A binder for this site on the sigma 54 modulation protein/ribosomal protein S30EA of Alteromonadales has to cover a modest nonpolar patch on two helices while accommodating the charges around it. Alanine, valine, glycine and tyrosine form the patch, and acidic residues and lysines border it.

Target sequence: MKINISGHHVEITDAIIDVINSKYVKVAKHFPSLMSLEAILTVDKNAHKIEVVTNYENQKVAVSASDDDMYVAIGNSVKKMESALQHRKGVLKANKHNKYQVSQSELVADAHP

Starting design, a 71-residue minibinder: DDPTEEEILEHMRDVNPVYLKARRAVAAAQALGLSGEALKRYAGYTLQDLRDMRRFLRKMRRRLERKRRRQ

Predicted structure:
């Protein structure tokens, strides 16, 4: 899984890169089909925000987290992304088992975050 | 959300090795007499990186201590 990191009004240092990579190991382990993940970091005064976007099973999954500490925000984004991916995985698994027209529920589940 | 003790420990576990790696790299660059951009280029980290990660780890240790006092 490739992680692309960019910043708005914040320098992306090797420390930030290393921490993001370290924390997203769990996501990559649990969701090995993920090809890439984009993280966008923004700083506005004391507000540190990270937005994380990936594509899982042809569906965009996006989360965000904010804190006065960037490393806290990064950690919270991992928790949110895992929850979002687990939810998406559960919907897809249920649709395969039921073998009925469930494509609309799949689109609704990820189109309205 | 109020993180659990396990979540606090996980945060510290994920960041502490990066901090130690960065501290060693910066110390090696400083031993060579490097500073500023030369230090950053050689070590891959800055003094600000160390301060930021240490602040984070100190914050997590304080939160963990508070959680344990309530138990």
């Amino acid at each position: 899984m490739k992680i692309n990191i960019s910043g708005h009004h914040v320098e992306i240092t090797d420390a930030i890169i290393d921490v993001i990579n370290s924390k997203y190991v769990k996501v990559a382990k649990h969701f090995p089909s993920l090809m890439s993940l984009e993280a966008i970091l923004t700083v506005d005064k004391n507000a540190h925000k990270i937005e994380v976007v990936t594509n899982y099973e042809n569906q965009k999954v996006a989360v965000s987290a904010s804190d006065d500490d960037m490393y806290v925000a990064i950690g919270n984004s991992v928790k949110k992304m895992e929850s979002a991916l687990q939810h998406r995985k559960g919907v897809l698994k249920a649709n395969k088992h039921n073998k009925y027209q469930v494509s609309q529920s799949e689109l609704v589940a990820d189109a309205h975050p | 959300d109020d993180p659990t003790e396990e979540e606090i420990l996980e945060h510290m576990r994920d960041v502490n090795p990066v901090y130690l790696k960065a501290r060693r790299a910066v110390a090696a660059a400083q031993a060579l007499g490097l500073s500023g951009e030369a230090l950053k280029r050689y070590a891959g980290y800055t003094l600000q990186d160390l301060r930021d990660m240490r602040r984070f780890l100190r914050k997590m240790r304080r939160r963990l201590e508070r959680k344990r006092r309530r138990q």

All structures and outcomes below were computed, with each effect judged from the modelled interface and none measured in a laboratory. Each variant was made from the current lead, initially the starting design, and compared with it. Replacements always refer to the binder.

Variant 1 carried R63M in helix 3, where Arg63 had no lasting contact with the target. The replacement was predicted to boost binding, and the variant became the current lead. Met63 formed no stable contact either, so the contacts did not explain the gain.

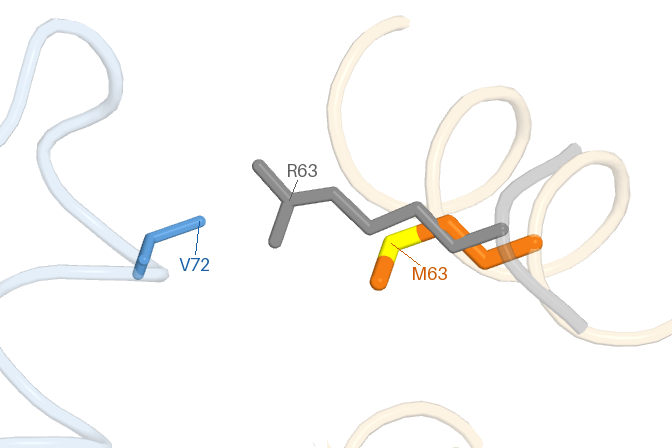
R63M with target Val72, showing the old side chain in gray, the new one in orange and the target in blue. These views use one predicted model apiece and draw its polar contacts as dashes; the text counts only contacts that most of the models share.

Variant 2 was E10P/F56H. Glu10 in helix 1 had formed a salt bridge with target Lys26, and Phe56 in helix 3 had rested against target Asp69, Tyr71 and Val72. Predicted binding diminished sharply. Pro10 only grazed target Lys23, and binder His11 lost its hydrogen bond to that lysine while gaining contact with target Val72. His56 kept the neighbors of the phenylalanine and added a hydrogen bond to Asp69. The lost salt bridge, distortion of the helix by proline and the more polar ring could each have contributed.

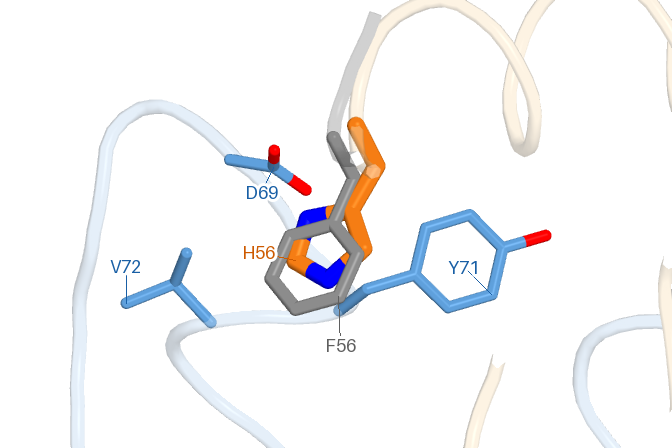
F56H with target Asp69, Tyr71 and Val72.

In variant 3, V18M replaced a helix 1 valine that lay against target Asp18 and Val19. This was predicted to diminish binding greatly. The complex could no longer be modelled reliably, perhaps because the longer methionine did not fit a space suited to a compact, branched side chain.

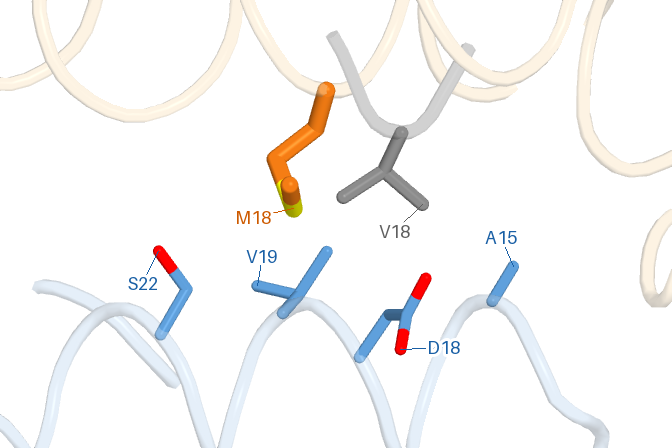
V18M with target Ala15, Asp18, Val19 and Ser22.

Variant 4 introduced Y45H in the loop between helices 2 and 3, where Tyr45 had covered target Asp14 and Ala15 and hydrogen-bonded to target Asp18. Binding was predicted to diminish. His45 still touched Asp14 and Ala15, but its hydrogen bond went to the Ala15 backbone. That alanine also gained contact with binder Val18 and lost it with binder Asp49. The shorter ring probably could not reach Asp18 as the tyrosine hydroxyl had.

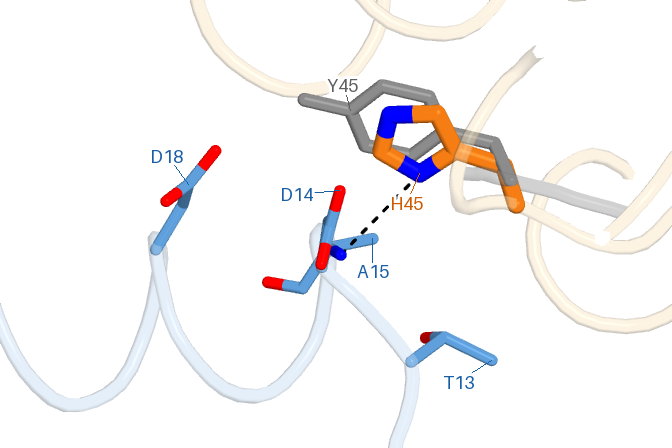
Y45H with target Thr13, Asp14, Ala15 and Asp18.

Variant 5, K21M/D52H, altered Lys21 in helix 1, which had paired with target Asp18, and Asp52 in helix 3, which had only brushed target Tyr71. Together the replacements were predicted to diminish binding substantially. His52 settled against Tyr71, whereas Met21 hardly reached Asp18. Loss of the salt bridge plausibly outweighed the added ring contact, although neither replacement was tested alone.

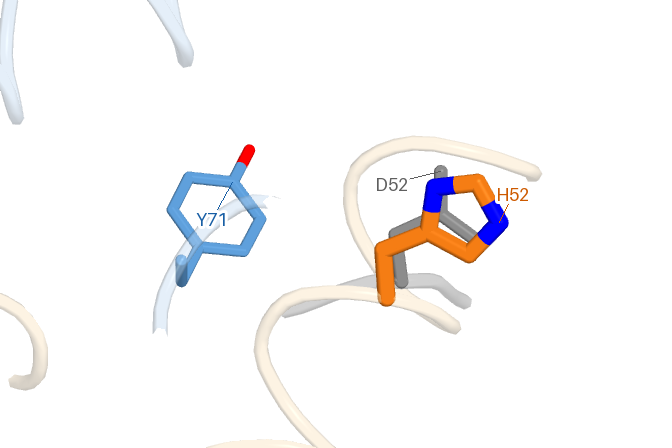
D52H with target Tyr71.

Variant 6 made two replacements in helix 1, H11W/R23A. His11 had hydrogen-bonded to target Lys23 and touched target Gly75, while binder Arg23 had no regular partner on the target. The pair was predicted to boost binding, and both joined Met63 in the current lead. Trp11 gave up the hydrogen bond but spread across target Val72, Gly75 and Asn76. Binder Glu7 also packed against target Lys79, and binder Lys59 gained a salt bridge with target Asp67. Glycine leaves room on a helix surface, which the broad indole may have filled. Ala23 remained out of contact, but a contribution from it could not be excluded.

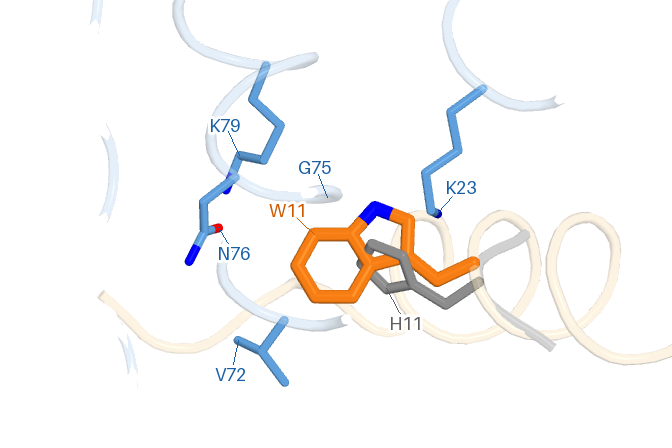
H11W with target Lys23, Val72, Gly75, Asn76 and Lys79.

Variant 7, W11M/G44R, replaced that tryptophan on target Val72, Gly75 and Asn76, along with a loop glycine that had scarcely met target Asp14. Predicted binding was essentially unchanged, and the current lead was kept. Met11 retained Val72 and Gly75, lost Asn76 and made a backbone hydrogen bond with target Lys23. Arg44 formed a salt bridge with target Asp14. Elsewhere, binder Asp14 engaged target Ser22 more closely, and binder Arg13 approached the like charge of target Lys26. A gain in the loop may have offset the loss of the indole.

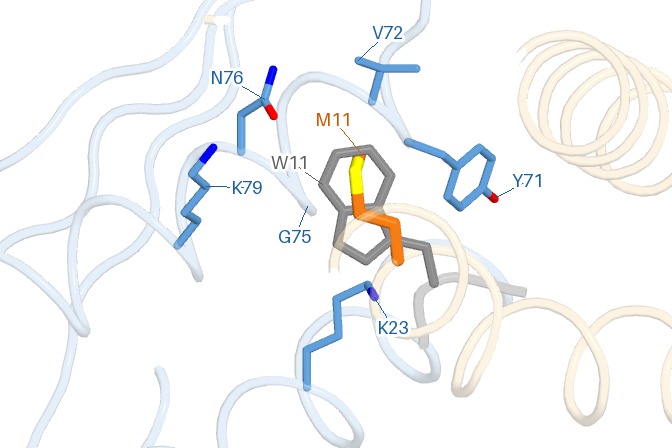
W11M with target Lys23, Tyr71, Val72, Gly75, Asn76 and Lys79.

In variant 8, W11F/M63R, phenylalanine replaced the tryptophan lying over target Val72, Gly75 and Asn76, and the noncontacting Met63 reverted to arginine. The combination was predicted to diminish binding. Phe11 touched target Gly75, Asn76 and Lys79 but not Val72. Target Lys26 switched its salt bridge from binder Glu10 to binder Asp14, which also added contacts with target Ser22. Because the reversion undid an earlier gain, the decline could not be assigned to the smaller ring alone.

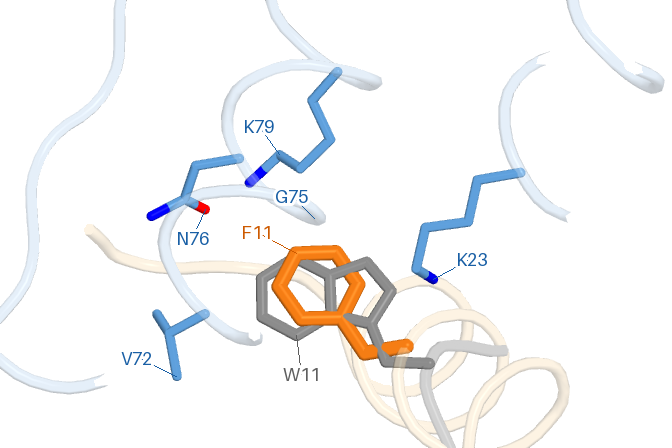
W11F with target Lys23, Val72, Gly75, Asn76 and Lys79.

Variant 9 was Y45W/D49G. Tyr45 had contacted target Asp14, Ala15 and Asp18, and Asp49 in helix 3 had hydrogen-bonded to target Thr13 while touching both it and Ala15. Binding was predicted to diminish steeply. No dependable arrangement of the complex emerged. Tryptophan is bulkier than tyrosine and lacks its hydroxyl, while glycine removes the carboxylate and tends to loosen helices, so either could have been responsible.

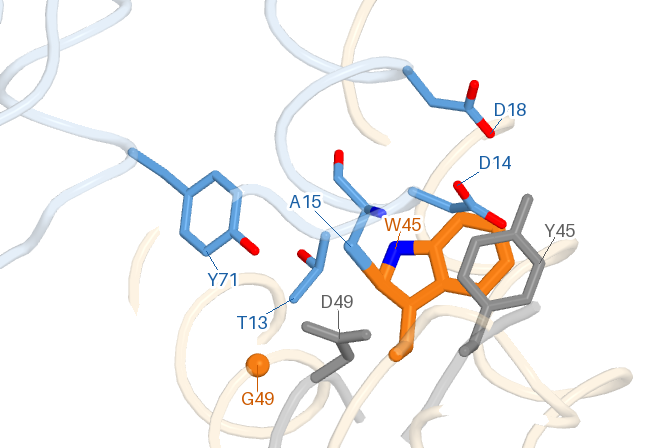
Y45W/D49G with target Thr13, Asp14, Ala15, Asp18 and Tyr71.

Variant 10 carried P3L/G44R. Pro3, in the N-terminal loop, had no persistent target contact, and Gly44 had only skimmed target Asp14. A boost in binding was predicted, and both replacements entered the current lead. Leu3 lay against target Lys79, probably using the hydrocarbon part of the lysine, and Arg44 both packed against Asp14 and formed a salt bridge with it. The interface thus seemed to extend at two edges, although the share of each was unresolved.

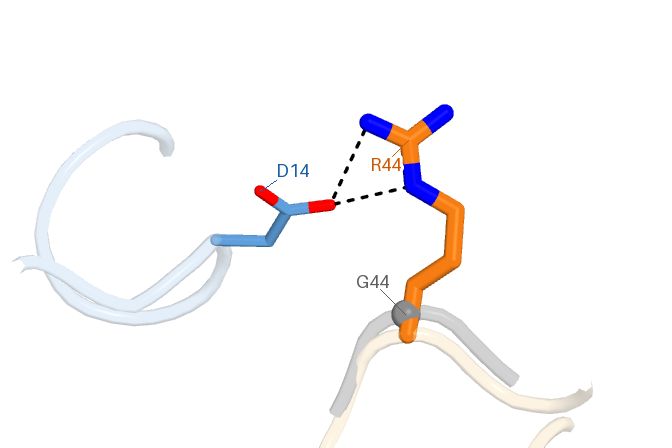
G44R with target Asp14.

Variant 11, W11H/R44G, restored two starting residues. In the current lead, Trp11 covered target Val72, Gly75, Asn76 and Lys79, and Arg44 paired with target Asp14. The reversions were predicted to diminish binding markedly. His11 recovered its hydrogen bond to target Lys23 but packed only against Gly75, and Gly44 made little contact with Asp14. Binder Glu7 lost its packing against Lys79, while binder Asp52 gained some against target Tyr71. The result supported a role for the indole, the arginine or both.

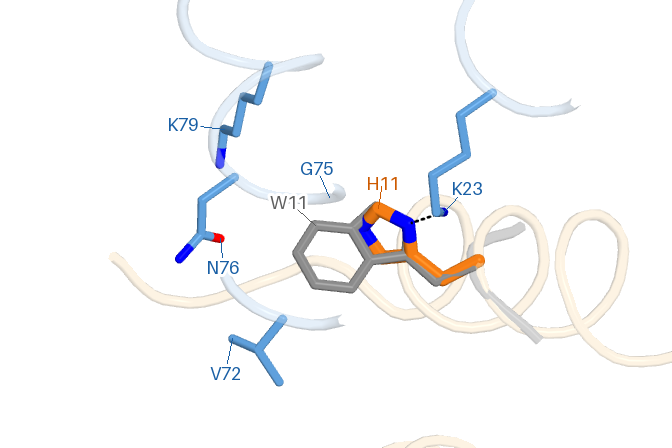
W11H with target Lys23, Val72, Gly75, Asn76 and Lys79.

In variant 12, D1L/R44L, leucines replaced the N-terminal Asp1, which had no stable target contact, and Arg44, the partner of target Asp14. Predicted binding was greatly diminished, and the binder could not be placed with confidence. Leucine cannot form a salt bridge and probably suited the acidic surface poorly. Earlier designs had tolerated Gly44, however, so the missing charge may not have been the whole cause.

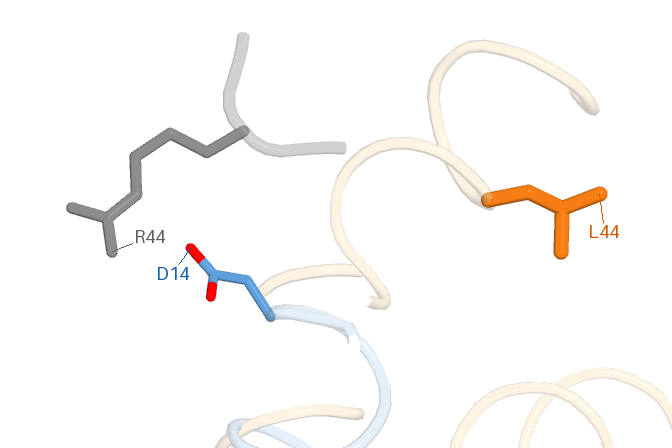
R44L, laid onto the earlier design's pose, with target Asp14.

Variant 13 was K40S/M53W. Lys40 in helix 2 had formed a salt bridge with target Glu11, and Met53 in helix 3 had sat against target Ala15 and Tyr71. These replacements were predicted to diminish binding severely. Ser40 held no target contact, while Trp53 kept the neighbors of the methionine and added target Val19. Binder Trp11 shifted from target Val72, Asn76 and Lys79 toward target Val19, Lys23 and Ile74. The bulk at position 53 may have disturbed the fit across the interface, compounding the lost charge pair.

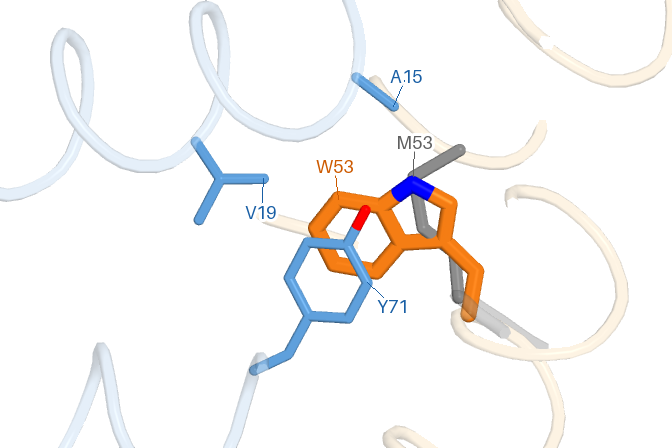
M53W with target Ala15, Val19 and Tyr71.

Variant 14, E7D/T46S, shortened two side chains. Glu7 in helix 1 had both packed and formed a salt bridge with target Lys79, whereas the loop residue Thr46 had no consistent target contact. Binding was predicted to diminish strongly, and the modelled complex was too uncertain to interpret. Aspartate keeps the charge but may have lacked the reach for Lys79, and Ser46 might also have altered the loop.

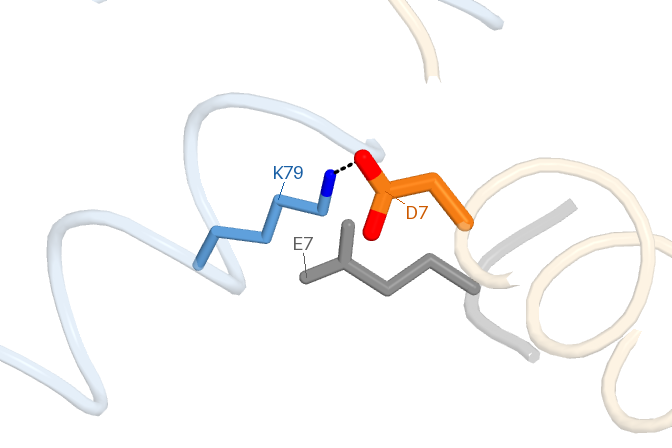
E7D with target Lys79.

In variant 15, Y45N/D52E, the replaced residues were Tyr45, which engaged target Asp14, Ala15 and Asp18, and Asp52, which lightly touched target Tyr71. Predicted binding diminished by a wide margin. No reliable binding geometry was found. Asparagine probably could supply neither the ring surface nor the reach of tyrosine, consistent with the decline for Y45H, although Glu52 was not assessed separately.

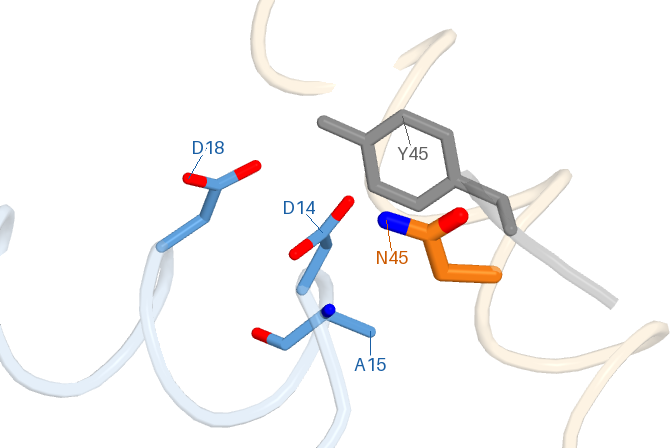
Y45N with target Asp14, Ala15 and Asp18.

Variant 16 introduced L3E in the N-terminal loop, where Leu3 had leaned on target Lys79. This single replacement was predicted to diminish binding sharply, and it left the placement of the binder uncertain. Although glutamate could in principle pair with lysine, the position appeared to prefer a nonpolar side chain. Another negative charge in the already acidic N-terminal segment may also have been unfavorable.

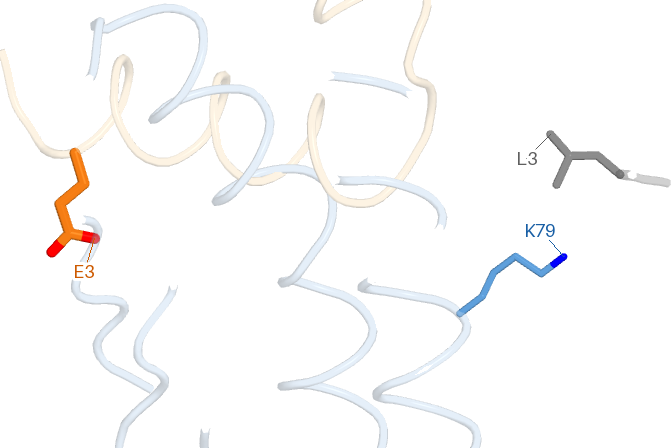
L3E, laid onto the earlier design's pose, with target Lys79.

The best design overall was variant 10, which carried P3L/H11W/R23A/G44R/R63M relative to the start. Together these replacements were predicted to boost binding greatly, and the interface was modelled with confidence.

Final sequence: DDLTEEEILEWMRDVNPVYLKAARAVAAAQALGLSGEALKRYARYTLQDLRDMRRFLRKMRRMLERKRRRQ

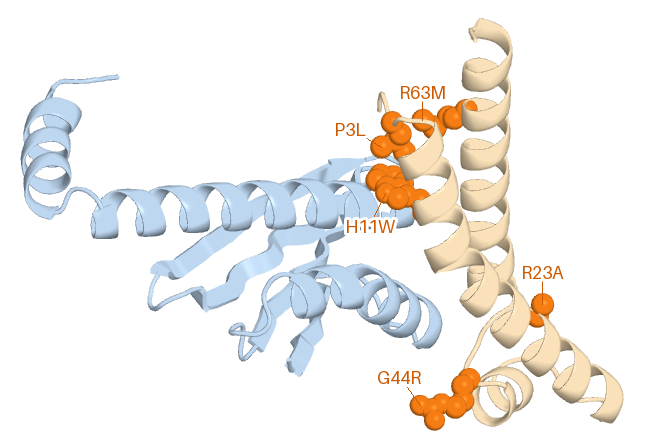
The final complex, with the target in pale blue, the binder in pale orange and the side chains that differ from the start as orange spheres.

For this target, the predictions favored a closely fitted nonpolar center. The binder supplied a broad aromatic at position 11 over target Val72, Gly75, Asn76 and Lys79, and compact valines at 15 and 18 against target Val19. Its Met53 and Phe56 flanked target Tyr71, and its Tyr45 offered both a ring for target Asp14 and Ala15 and a hydrogen bond for target Asp18.

At the rim, the favored design matched charges. Binder Lys21, Lys40, Arg44 and Lys59 faced target Asp18, Glu11, Asp14 and Asp68, respectively, and binder Glu7, Glu10 and Asp14 faced target Lys79, Lys26 and Lys23. Binder Leu3 added nonpolar contact with Lys79, and binder Asp49 hydrogen-bonded to target Thr13. Methionine was preferred to arginine at 63 without an evident contact.

The predictions argued most directly against methionine at binder position 18, histidine at 45 and glutamate at 3. On the less specific evidence of paired replacements, they also disfavored proline within helix 1, extra bulk at 45 or 53, a shorter acid at 7, and removal of the side chains that formed the surrounding salt bridges.